Designing an antibody against a plant thioredoxin

How does an antibody grip a surface that mixes oily side chains with exposed backbone and scattered charges? Covering the oily parts releases water, but any polar group buried along the way needs a new hydrogen-bond partner. That is the problem posed by this site on thioredoxin, a small redox protein, here from a flowering plant. Every structure and outcome below comes from prediction, and none has been measured in a laboratory.

The target sequence is: MLVEVRMMGVLVSSPTTLVGQDLSMVVDFTASWCPPCRLIAPFLAELAKKLPQVIFVKVDVDELKQVASDWAIEAMPTFKFLREGKIIDTVVGAKKEELEATIAKHVSTA

The starting antibody variable domains are: VH: EVQLVESGGGLVQPGGSLRLSCAASGYTFRIYSIHWVRQAPGKGLEWIGGILIFINIKIFSPKFKGRFTISADTSKNTAYLQMNSLRAEDTAVYYCARLRFFDHLDYWGQGTLVTVSS VL: DIQMTQSPSSLSASVGDRVTITCRASSSVSDLYVHWYQQKPGKAPKLLIYSASNLESGVPSRFSGSRSGTDFTLTISSLQPEDFATYYCQQTRSGGTFGQGTKVEIK

Computed backbone of the complex, before any changes:
């Protein structure tokens, strides 16, 4: 599921899709001017369809400069992996294979 | 029924610290954000900041960043406002409010008074 | 930050009057991000209108909202005794800035 963070909230199609404990999240720090970000975007959209148990969160670093600064984002795209609100891994750059491997490492296949 | 209840207000000396609590009930706490808004006596509403609980993202008005911090404990359905280095101008009623997904504050607590006085 | 300049600061009106309160944004802001609240003395604010023109559930139909350019308007078509309150606009596009409020007093 793909979620976009806004200045005071989030944009989702249905709030009930966020119901559940221990959700695995992949936070994509991105920018519209960023060519590697645009290249990987279709791949992320497909992952979001294939992995309904994973929440893919989009943070535009220009719209949310305070958040990007607080999370020490220095390059785009940067992917932060969260479990229970804690950062458990990071992938810097549009590295499709590394991103898939890191998702597989942290997402239960049960 | 959605309810938000603030607590922890009181009298504090300048330079002191105080932590406010916002206990939420009647909805799924994790999927909404909680925001803090204050109102000095006889004055208007002032947005302080909020926490997007499900992702643990905090966003502050630039005026308060650094002195105030926001957190949440999902096991207690409670959000917190930590206020440090308090000044007389921080005297206000402090409200917590729930943000609906389209950026409006639909439920508010009744507020808790903080008085900063020597 | 987008500033919201609310006018008038206060007004007096009779029951049945049409009341108009205006909020002007300091720069362009989408309807999605402008909201109106009512606050009665000693009480927390209450959401009236979200995203410029959408009436919150349980709010009487005499309340309405609209936009013209950077001017956002709250209208009470026929003022009632229970509408005696202070009204705030808020923008949420860049921070969560409130207008300074408009106190509505009944003559």
């Amino acid at each position: 599921m793909l979620v976009e963070v806004r200045m005071m909230g989030v944009l989702v199609s249905s709030p009930t899709t966020l119901v559940g404990q221990d959700l695995s999240m992949v936070v994509d720090f991105t920018a519209s001017w960023c060519p590697p970000c645009r290249l990987i975007a279709p791949f992320l959209a497909e992952l979001a369809k294939k992995l309904p148990q994973v929440i893919f969160v989009k943070v535009d670093v220009d719209e949310l400069k305070q958040v990007a600064s607080d999370w020490a984002i220095e390059a785009m795209p940067t992917f932060k992996f969260l479990r229970e609100g804690k950062i458990i891994d990071t992938v810097v750059g549009a590295k499709k294979e590394e991103l898939e491997a890191t998702i597989a490492k942290h997402v239960s296949t049960a | 029924e959605v309810q938000l209840v603030e607590s922890g207000g009181g009298l504090v000396q300048p330079g002191g610290s105080l932590r406010l609590s916002c206990a939420a009930s009647g909805y799924t706490f994790r999927i909404y954000s909680i925001h803090w808004v204050r109102q000095a006596p006889g004055k208007g509403l002032e947005w302080i900041g909020g926490i997007l609980i499900f992702i643990n993202i905090k966003i502050f008005s630039p005026k308060f960043k650094g002195r105030f911090t926001i957190s949440a404990d999902t096991s207690k359905n409670t959000a917190y406002l930590q206020m440090n280095s308090l000044r007389a101008e921080d005297t206000a009623v402090y409200y917590c409010a729930r943000l609906r997904f389209f950026d409006h504050l639909d439920y508010w607590g009744q507020g808790t008074l903080v008085t900063v006085s020597s | 930050d987008i500033q919201m300049t609310q006018s008038p600061s206060s007004l007096s009106a009779s029951v049945g009057d049409r009341v108009t309160i205006t909020c002007r944004a300091s720069s362009s802001v989408s309807d999605l991000y402008v909201h109106w609240y009512q606050q009665k003395p000693g009480k927390a604010p209450k959401l009236l209108i979200y995203s410029a023109s959408n009436l919150e559930s349980g709010v009487p139909s005499r309340f309405s909202g609209s936009r013209s350019g950077t001017d956002f308007t709250l209208t009470i078509s026929s003022l009632q005794p229970e509408d005696f309150a202070t009204y705030y606009c808020q923008q949420t596009r860049s921070g969560g800035t409130f207008g300074q409020g408009t106190k509505v007093e009944i003559k």

Numbering runs sequentially along each chain, without an antibody scheme. Binder residues are marked heavy or light, and unmarked residues belong to the target. Each variant is made from the best design so far and compared with it.

The starting design has no reliable placement on the target, so its residues have no known partners. What happens with heavy Ile57Leu in CDR-H2 and light Gln90Asn in CDR-L3? The variant is predicted to bind more weakly. It remains unplaced, so no contacts explain the cost of these conservative substitutions.

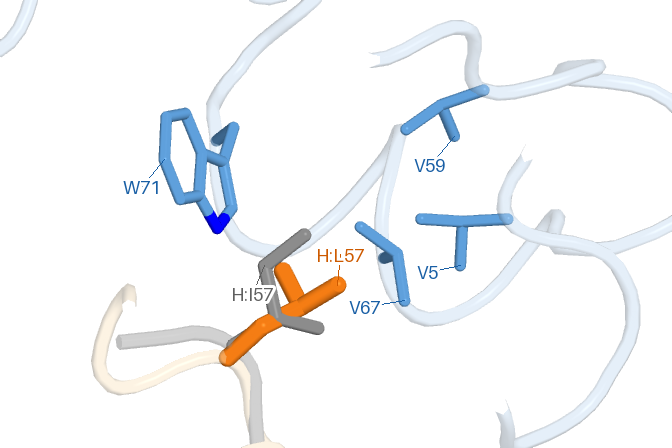
Heavy Ile57Leu with target Val5, Val59, Val67 and Trp71; in close-ups the old side chain is gray, the new one orange and the target's residues blue. These views use one predicted model apiece and draw its polar contacts as dashes; the discussion ignores those that don't recur across predictions.

What about heavy Arg30Trp/Asp103Trp, which trades charges in CDR-H1 and CDR-H3 for large aromatic rings? Predicted binding is again weaker. Tryptophan offers plenty of surface to bury, but the binder still finds no settled position.

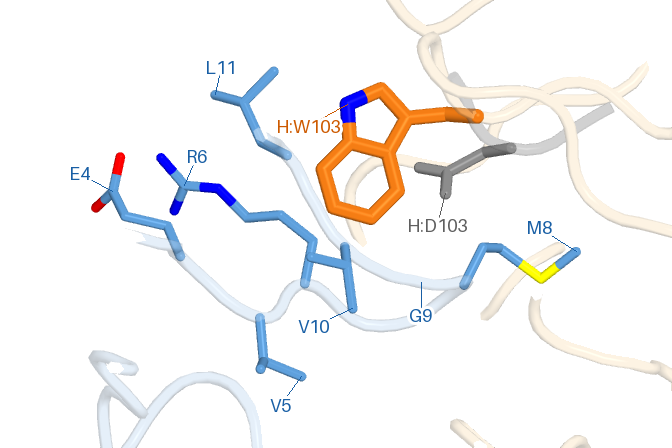
Heavy Asp103Trp with target Arg6, Met8, Gly9, Val10 and Leu11.

How does heavy Ile31Met/Ile57Val/Phe101Ile fare, reshaping a hydrophobic residue in each heavy-chain loop? It too is predicted to bind more weakly, and without a dependable pose the three substitutions cannot be told apart.

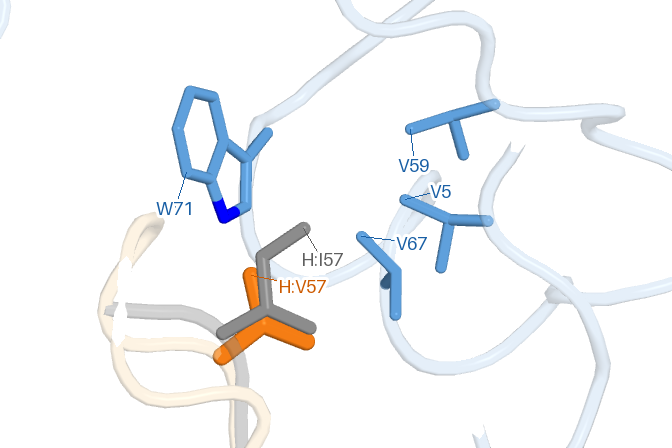
Heavy Ile57Val with target Val5, Val59, Val67 and Trp71.

What does a single charge reversal, heavy Arg30Glu, do? It weakens predicted binding. Arginine is preferred to glutamate here, although the still uncertain placement offers no structural reason.

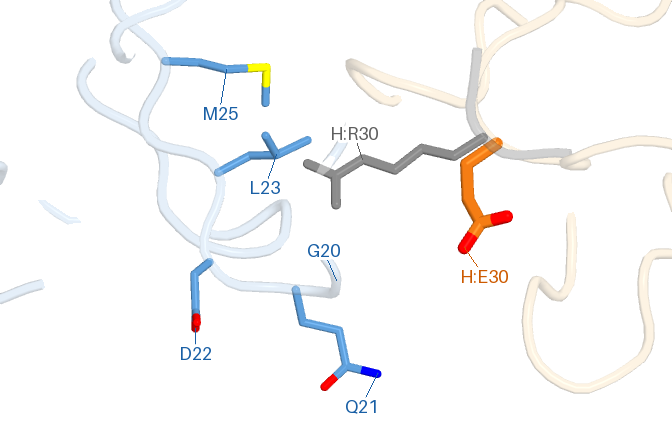
Heavy Arg30Glu with target Gly20, Gln21, Asp22, Leu23 and Met25.

Suppose heavy Phe101Val shrinks a CDR-H3 side chain while light Gly95Arg adds a charge to CDR-L3: what follows? The variant is predicted to bind more weakly and has no trustworthy pose. The starting design remains the best so far.

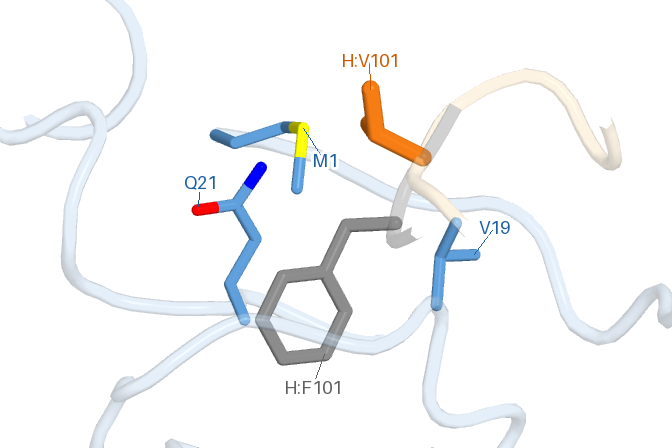
Heavy Phe101Val with target Met1, Val19 and Gln21, the old binder overlaid on the new pose.

What comes of heavy Arg100Gly/Asp103Phe, which removes two charges from CDR-H3? This variant is predicted to bind more tightly and is carried forward. A defined pose emerges, with heavy Phe103 lying against Arg6, Met8, Gly9, Val10 and Leu11, while heavy Gly100 makes no consistent contact. The ring plausibly covers this largely nonpolar loop, and glycine may supply room or flexibility. The earlier variant with tryptophan at heavy 103 did not gain, so an aromatic ring there is no guarantee.

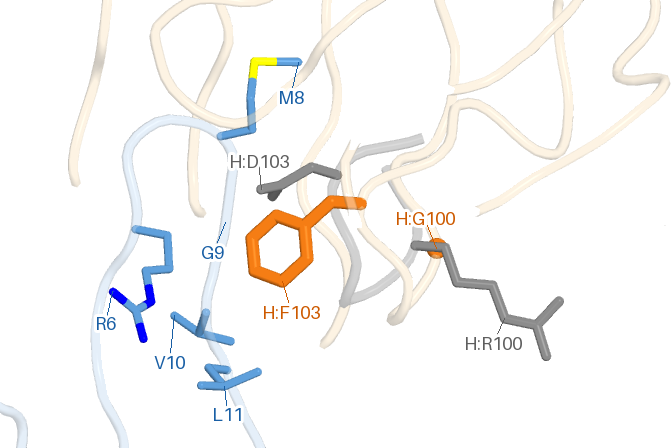
Heavy Arg100Gly/Asp103Phe with target Arg6, Met8, Gly9, Val10 and Leu11.

Heavy Phe101 now rests on Val12 and Pro15, while light Ser94 grazes Met7 and light Gly96 grazes Met8. What is the effect of heavy Phe101Asn with light Ser94Asn/Gly96Ala? Predicted binding tightens, and all three are kept. None of the new residues touches the target steadily. Instead, Met8 loses its packing with heavy Trp47 and its backbone hydrogen bond with heavy His35, and settles against heavy Ser33, Leu52 and Ile57. The gain may come from this reseating of the target loop, though no single substitution can claim it.

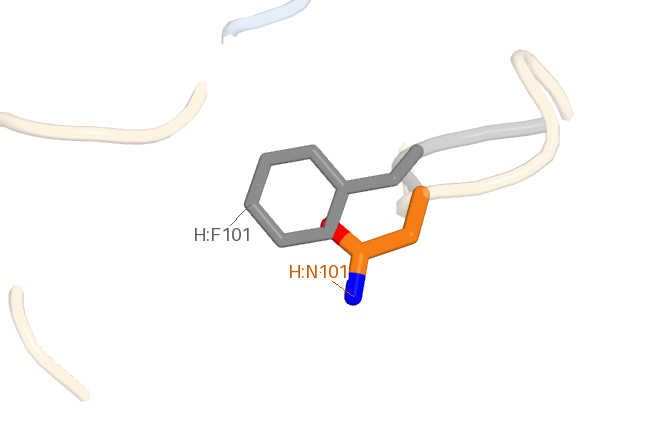
Heavy Phe101Asn, the old binder overlaid on the new pose, with no target residue near enough to draw.

Heavy Ile57 contacts Met8 and Val67, and heavy Leu99 contacts Met8. Where does heavy Ile57Ser/Leu99Met lead? It is predicted to bind more tightly and becomes the best design so far. Heavy Ser57 keeps Val67 and hydrogen-bonds to Trp71, while heavy Met99 reaches both Met7 and Met8. Some packing by heavy His35 and Leu52 is lost, but heavy Ile31 and Ser33 form backbone-to-backbone hydrogen bonds with Val10 and Met8, and heavy Ser33 also bonds to the Met7 backbone. A hydroxyl offers a bond that isoleucine, leucine and valine cannot, and flexible methionine may help the loop settle.

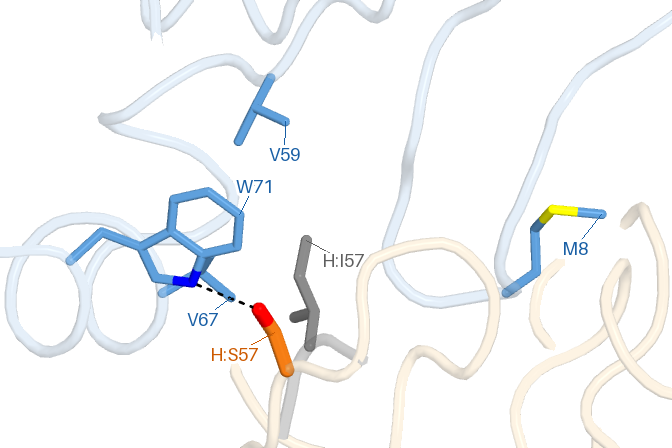
Heavy Ile57Ser with target Met8, Val59, Val67 and Trp71.

Heavy Gly100 only brushes Met8, and light Thr92 only brushes Met7. What if both grow, through heavy Gly100Ala and light Thr92Ile? The prediction is for much weaker binding. Light Ile92 does pack against Met7, while heavy Ala100 has no lasting contact. The contacts do not explain the loss; perhaps CDR-H3 needs a backbone shape that glycine allows, or isoleucine crowds its neighbors.

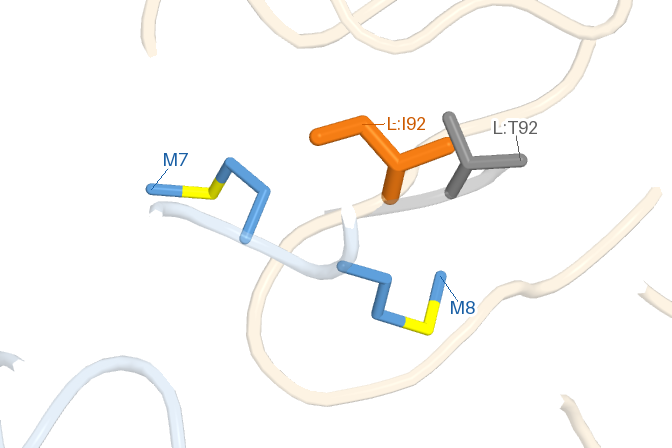
Light Thr92Ile with target Met7 and Met8.

With heavy Ile59 sitting on Val67 and light Thr92 still at the edge of Met7, what does heavy Ile59Phe with light Thr92Ala do? Predicted binding is about the same, and the pair is not adopted. Heavy Phe59 exchanges Val67 for Met7 and Gln66, light Ala92 stays marginal, and light Arg93 gains a salt bridge with Glu63. Gains and losses may simply cancel.

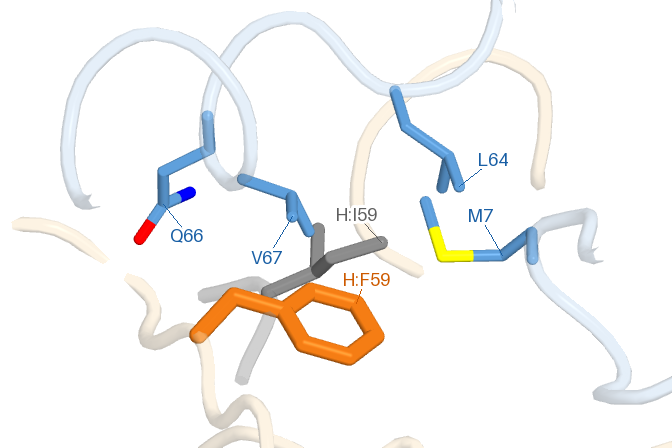
Heavy Ile59Phe with target Met7, Leu64, Gln66 and Val67.

Heavy Lys58, in CDR-H2, makes only glancing contact with Gln66 and Asp70. How does heavy Lys58Pro compare? It is predicted to bind more tightly and is retained. Proline touches the target just as lightly, but heavy Lys65 gains a hydrogen bond to Gln66 and light Arg93 forms the salt bridge with Glu63. Proline restricts the backbone, so it may act indirectly by holding nearby residues in position.

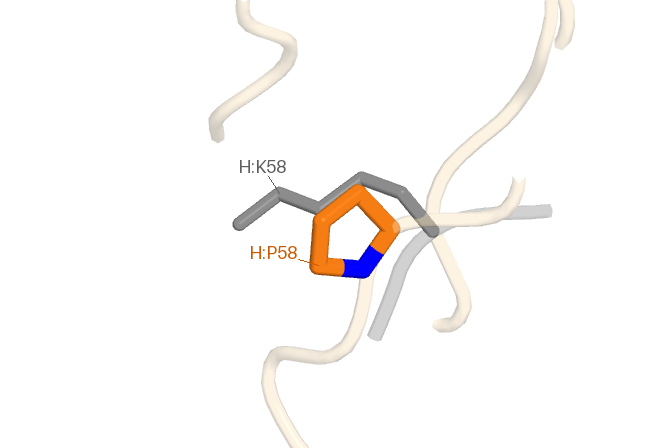
Heavy Lys58Pro, with no target residue near enough to draw.

Heavy Arg30 skims Leu18, Gln21 and Met25, while heavy Ser33 bonds to the backbone of Met7 and Met8 and packs on Met8. What results from heavy Arg30Glu/Ser33Tyr? Binding is predicted to be far weaker, and the defined pose disappears. Tyrosine probably cannot fit where serine lets the two backbones meet. The glutamate may contribute, since it was unfavorable alone in the starting design.

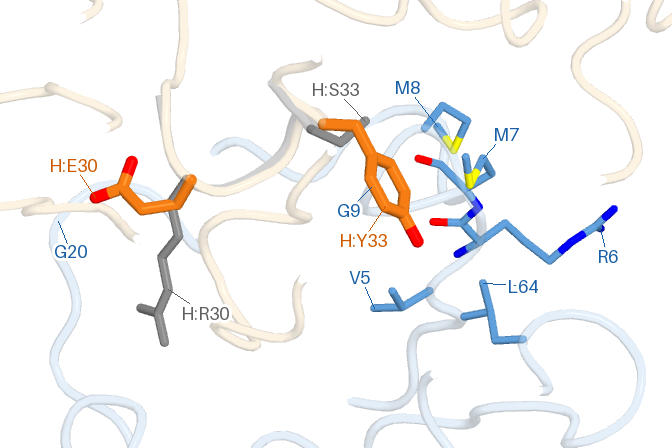
Heavy Arg30Glu/Ser33Tyr with target Val5, Arg6, Met7, Met8, Gly9 and Gly20, the variant overlaid on the earlier design's pose.

Heavy Met99 and Phe103 cover Met7 and Met8, the ring also meets Arg6, and light Arg93 pairs with Glu63. What happens under heavy Met99Asp/Phe103Glu with light Arg93Tyr? The variant is predicted to bind more weakly, in a different pose. Heavy Glu103 makes a salt bridge with Arg6 and a hydrogen bond to the Gly9 backbone, and light Tyr93 reaches Arg6, Ser32 and Trp33. Both acids still touch Met8 but leave Met7. The new polar bonds apparently do not repay the lost hydrophobic cover, the lost Glu63 pairing and the cost of stripping water from charges.

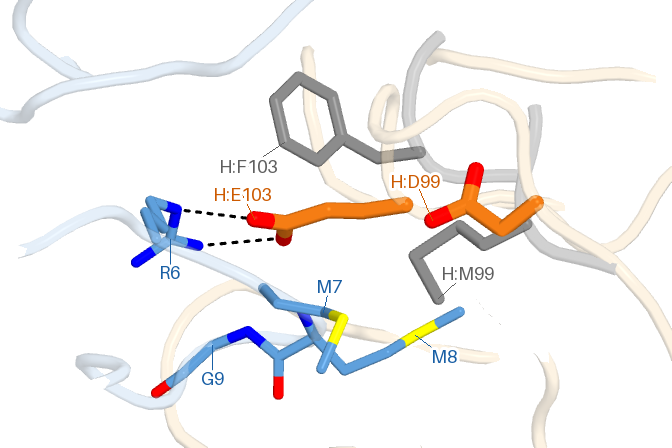
Heavy Met99Asp/Phe103Glu with target Arg6, Met7, Met8 and Gly9, the old binder overlaid on the new pose.

Heavy Pro58 lies at the fringe of Gln66 and Asp70, and heavy Met99 against Met7 and Met8. How does heavy Pro58Lys/Met99Ile perform? Predicted binding falls sharply. Both positions keep their partners and heavy Ile59 picks up Gln66, but heavy Trp47 loses Met7, heavy Leu52 loses Val5, and heavy Lys65 loses its bond to Gln66. The drop exceeds what proline had gained, suggesting that branched isoleucine also fits less well than methionine.

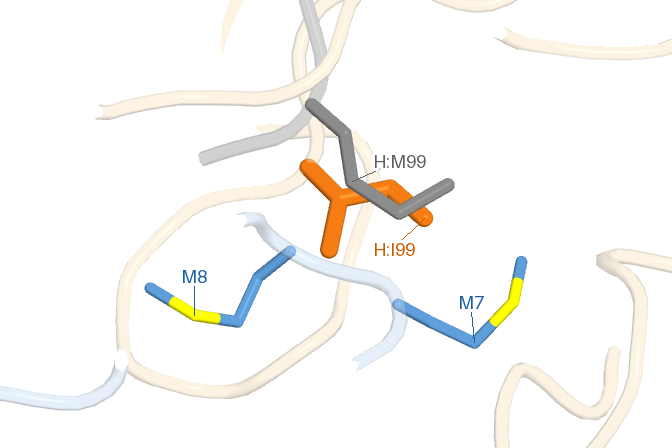
Heavy Met99Ile with target Met7 and Met8.

Heavy Phe54 nestles among Val10, Leu18, Met25 and Ile55, heavy Ser57 meets Val67 and bonds to Trp71, and heavy Met99 covers Met7 and Met8. What does heavy Phe54Met/Ser57Ile/Met99Ala bring? It is predicted to bind much more weakly, with no reliable placement. A ring, a hydroxyl and a long nonpolar side chain vanish together, and any of these losses could matter.

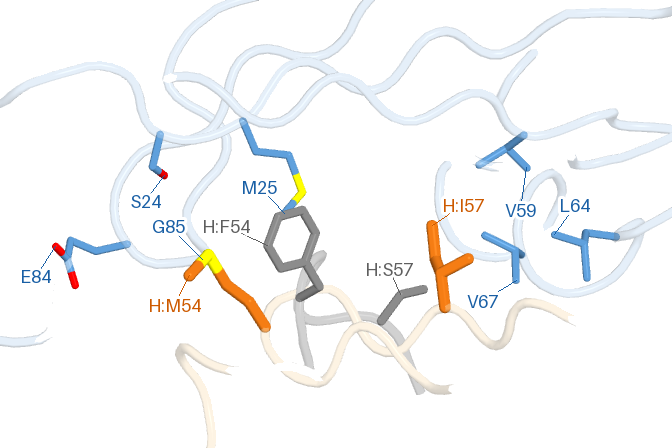
Heavy Phe54Met/Ser57Ile with target Ser24, Met25, Val59, Leu64 and Val67.

Heavy Ile55 touches Val5 and Trp71, heavy Ile59 touches Met7 and Val67, and light Arg93 holds Glu63. What follows from heavy Ile55Thr/Ile59Glu with light Arg93Leu? Far weaker binding is predicted, and the pose is no longer dependable. The likely cause is a chemical mismatch, with polar groups facing oily partners and leucine facing an acid, though their separate shares are unknown.

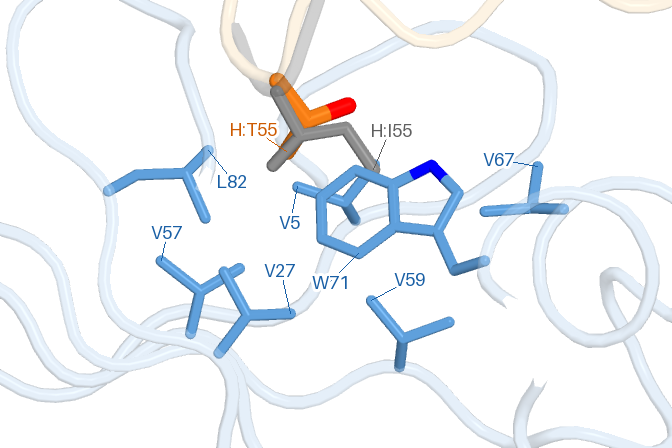
Heavy Ile55Thr with target Val5, Val27, Val57, Val59, Val67 and Trp71, the variant overlaid on the earlier design's pose.

What about heavy Arg30His/Ser33Tyr/Met99Val, which alters the light contact near Gln21 and two residues that hold Met7 and Met8? The variant is predicted to bind much more weakly and cannot be placed with confidence. Both variants with heavy Tyr33 have lost the pose, which points toward crowding, but both also replace heavy Arg30, and this one shortens heavy Met99.

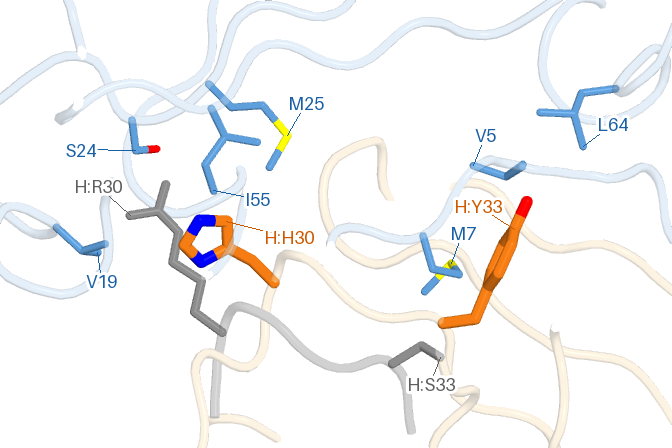
Heavy Arg30His/Ser33Tyr with target Val5, Met7, Val19, Ser24, Met25 and Leu64.

Light Ser30, in CDR-L1, has no regular contact with the target. What does light Ser30Asp do? It is predicted to bind more tightly and is kept. The aspartate makes no steady contact either, so the interface does not explain the gain. An effect on loop shape or a longer-range attraction to Arg6 is possible.

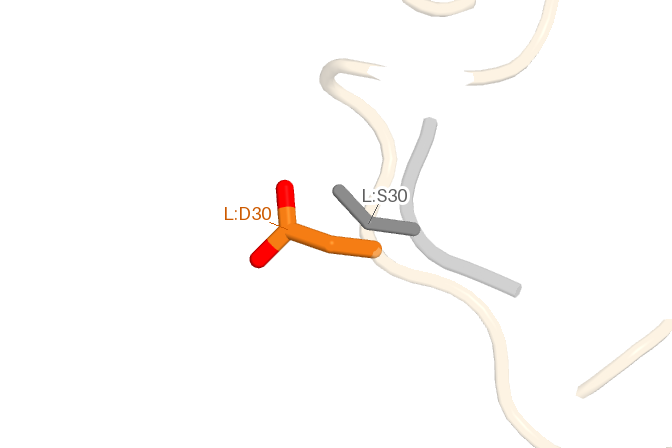
Light Ser30Asp, with no target residue near enough to draw.

That variant is the best overall, with a confidently modelled interface and far tighter predicted binding than the start. It carries heavy Ile57Ser/Lys58Pro/Leu99Met/Arg100Gly/Phe101Asn/Asp103Phe and light Ser30Asp/Ser94Asn/Gly96Ala.

Its sequences are: VH: EVQLVESGGGLVQPGGSLRLSCAASGYTFRIYSIHWVRQAPGKGLEWIGGILIFINSPIFSPKFKGRFTISADTSKNTAYLQMNSLRAEDTAVYYCARMGNFFHLDYWGQGTLVTVSS VL: DIQMTQSPSSLSASVGDRVTITCRASSSVDDLYVHWYQQKPGKAPKLLIYSASNLESGVPSRFSGSRSGTDFTLTISSLQPEDFATYYCQQTRNGATFGQGTKVEIK

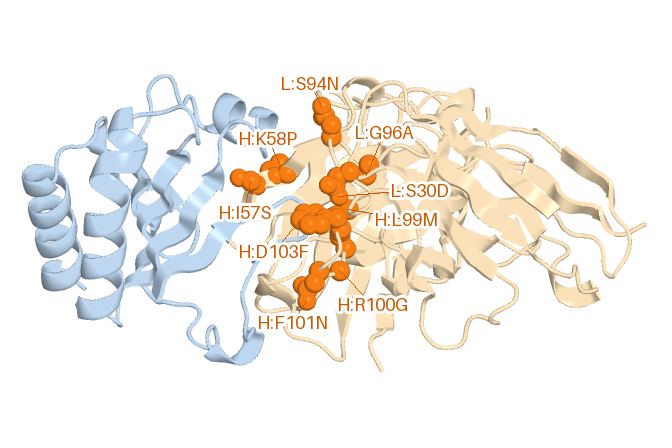
The whole final complex, with the target pale blue, the binder pale orange and side chains that differ from the start as orange spheres.

What, then, does this target want? The predictions favor a binder that holds the loop from Arg6 to Val10 by both side chains and backbone. Flexible heavy Met99 and aromatic heavy Phe103 cover Met7 and Met8, with heavy His35 and Trp47 also against Met7. Heavy Ile31 and a small residue at heavy 33, here serine, pair with the loop's backbone.

Beside that loop, the predictions favor hydrophobic side chains in CDR-H2: heavy Leu52 against Val5, Met7 and Leu64, heavy Phe54 among Val10, Leu18, Met25 and Ile55, heavy Ile55 against Val5 and Trp71, and heavy Ile59 against Met7 and Val67. Polar groups suit places where partners are available. Heavy Ser57 bonds to Trp71, heavy Arg30 to the Gln21 backbone and light Tyr33 to Arg6, while heavy Lys65 pairs with Asp70 and light Arg93 with Glu63. Heavy Pro58 and light Asp30, each tested alone, improve predicted binding with little or no direct contact.

The predictions disfavor bulk at heavy 33, short or beta-branched residues at heavy 99, acids or other polar replacements on the hydrophobic core, and enlarging heavy 100 and light 92 together. Most of these warnings come from combined substitutions, so they are firmer as a pattern than at any one position.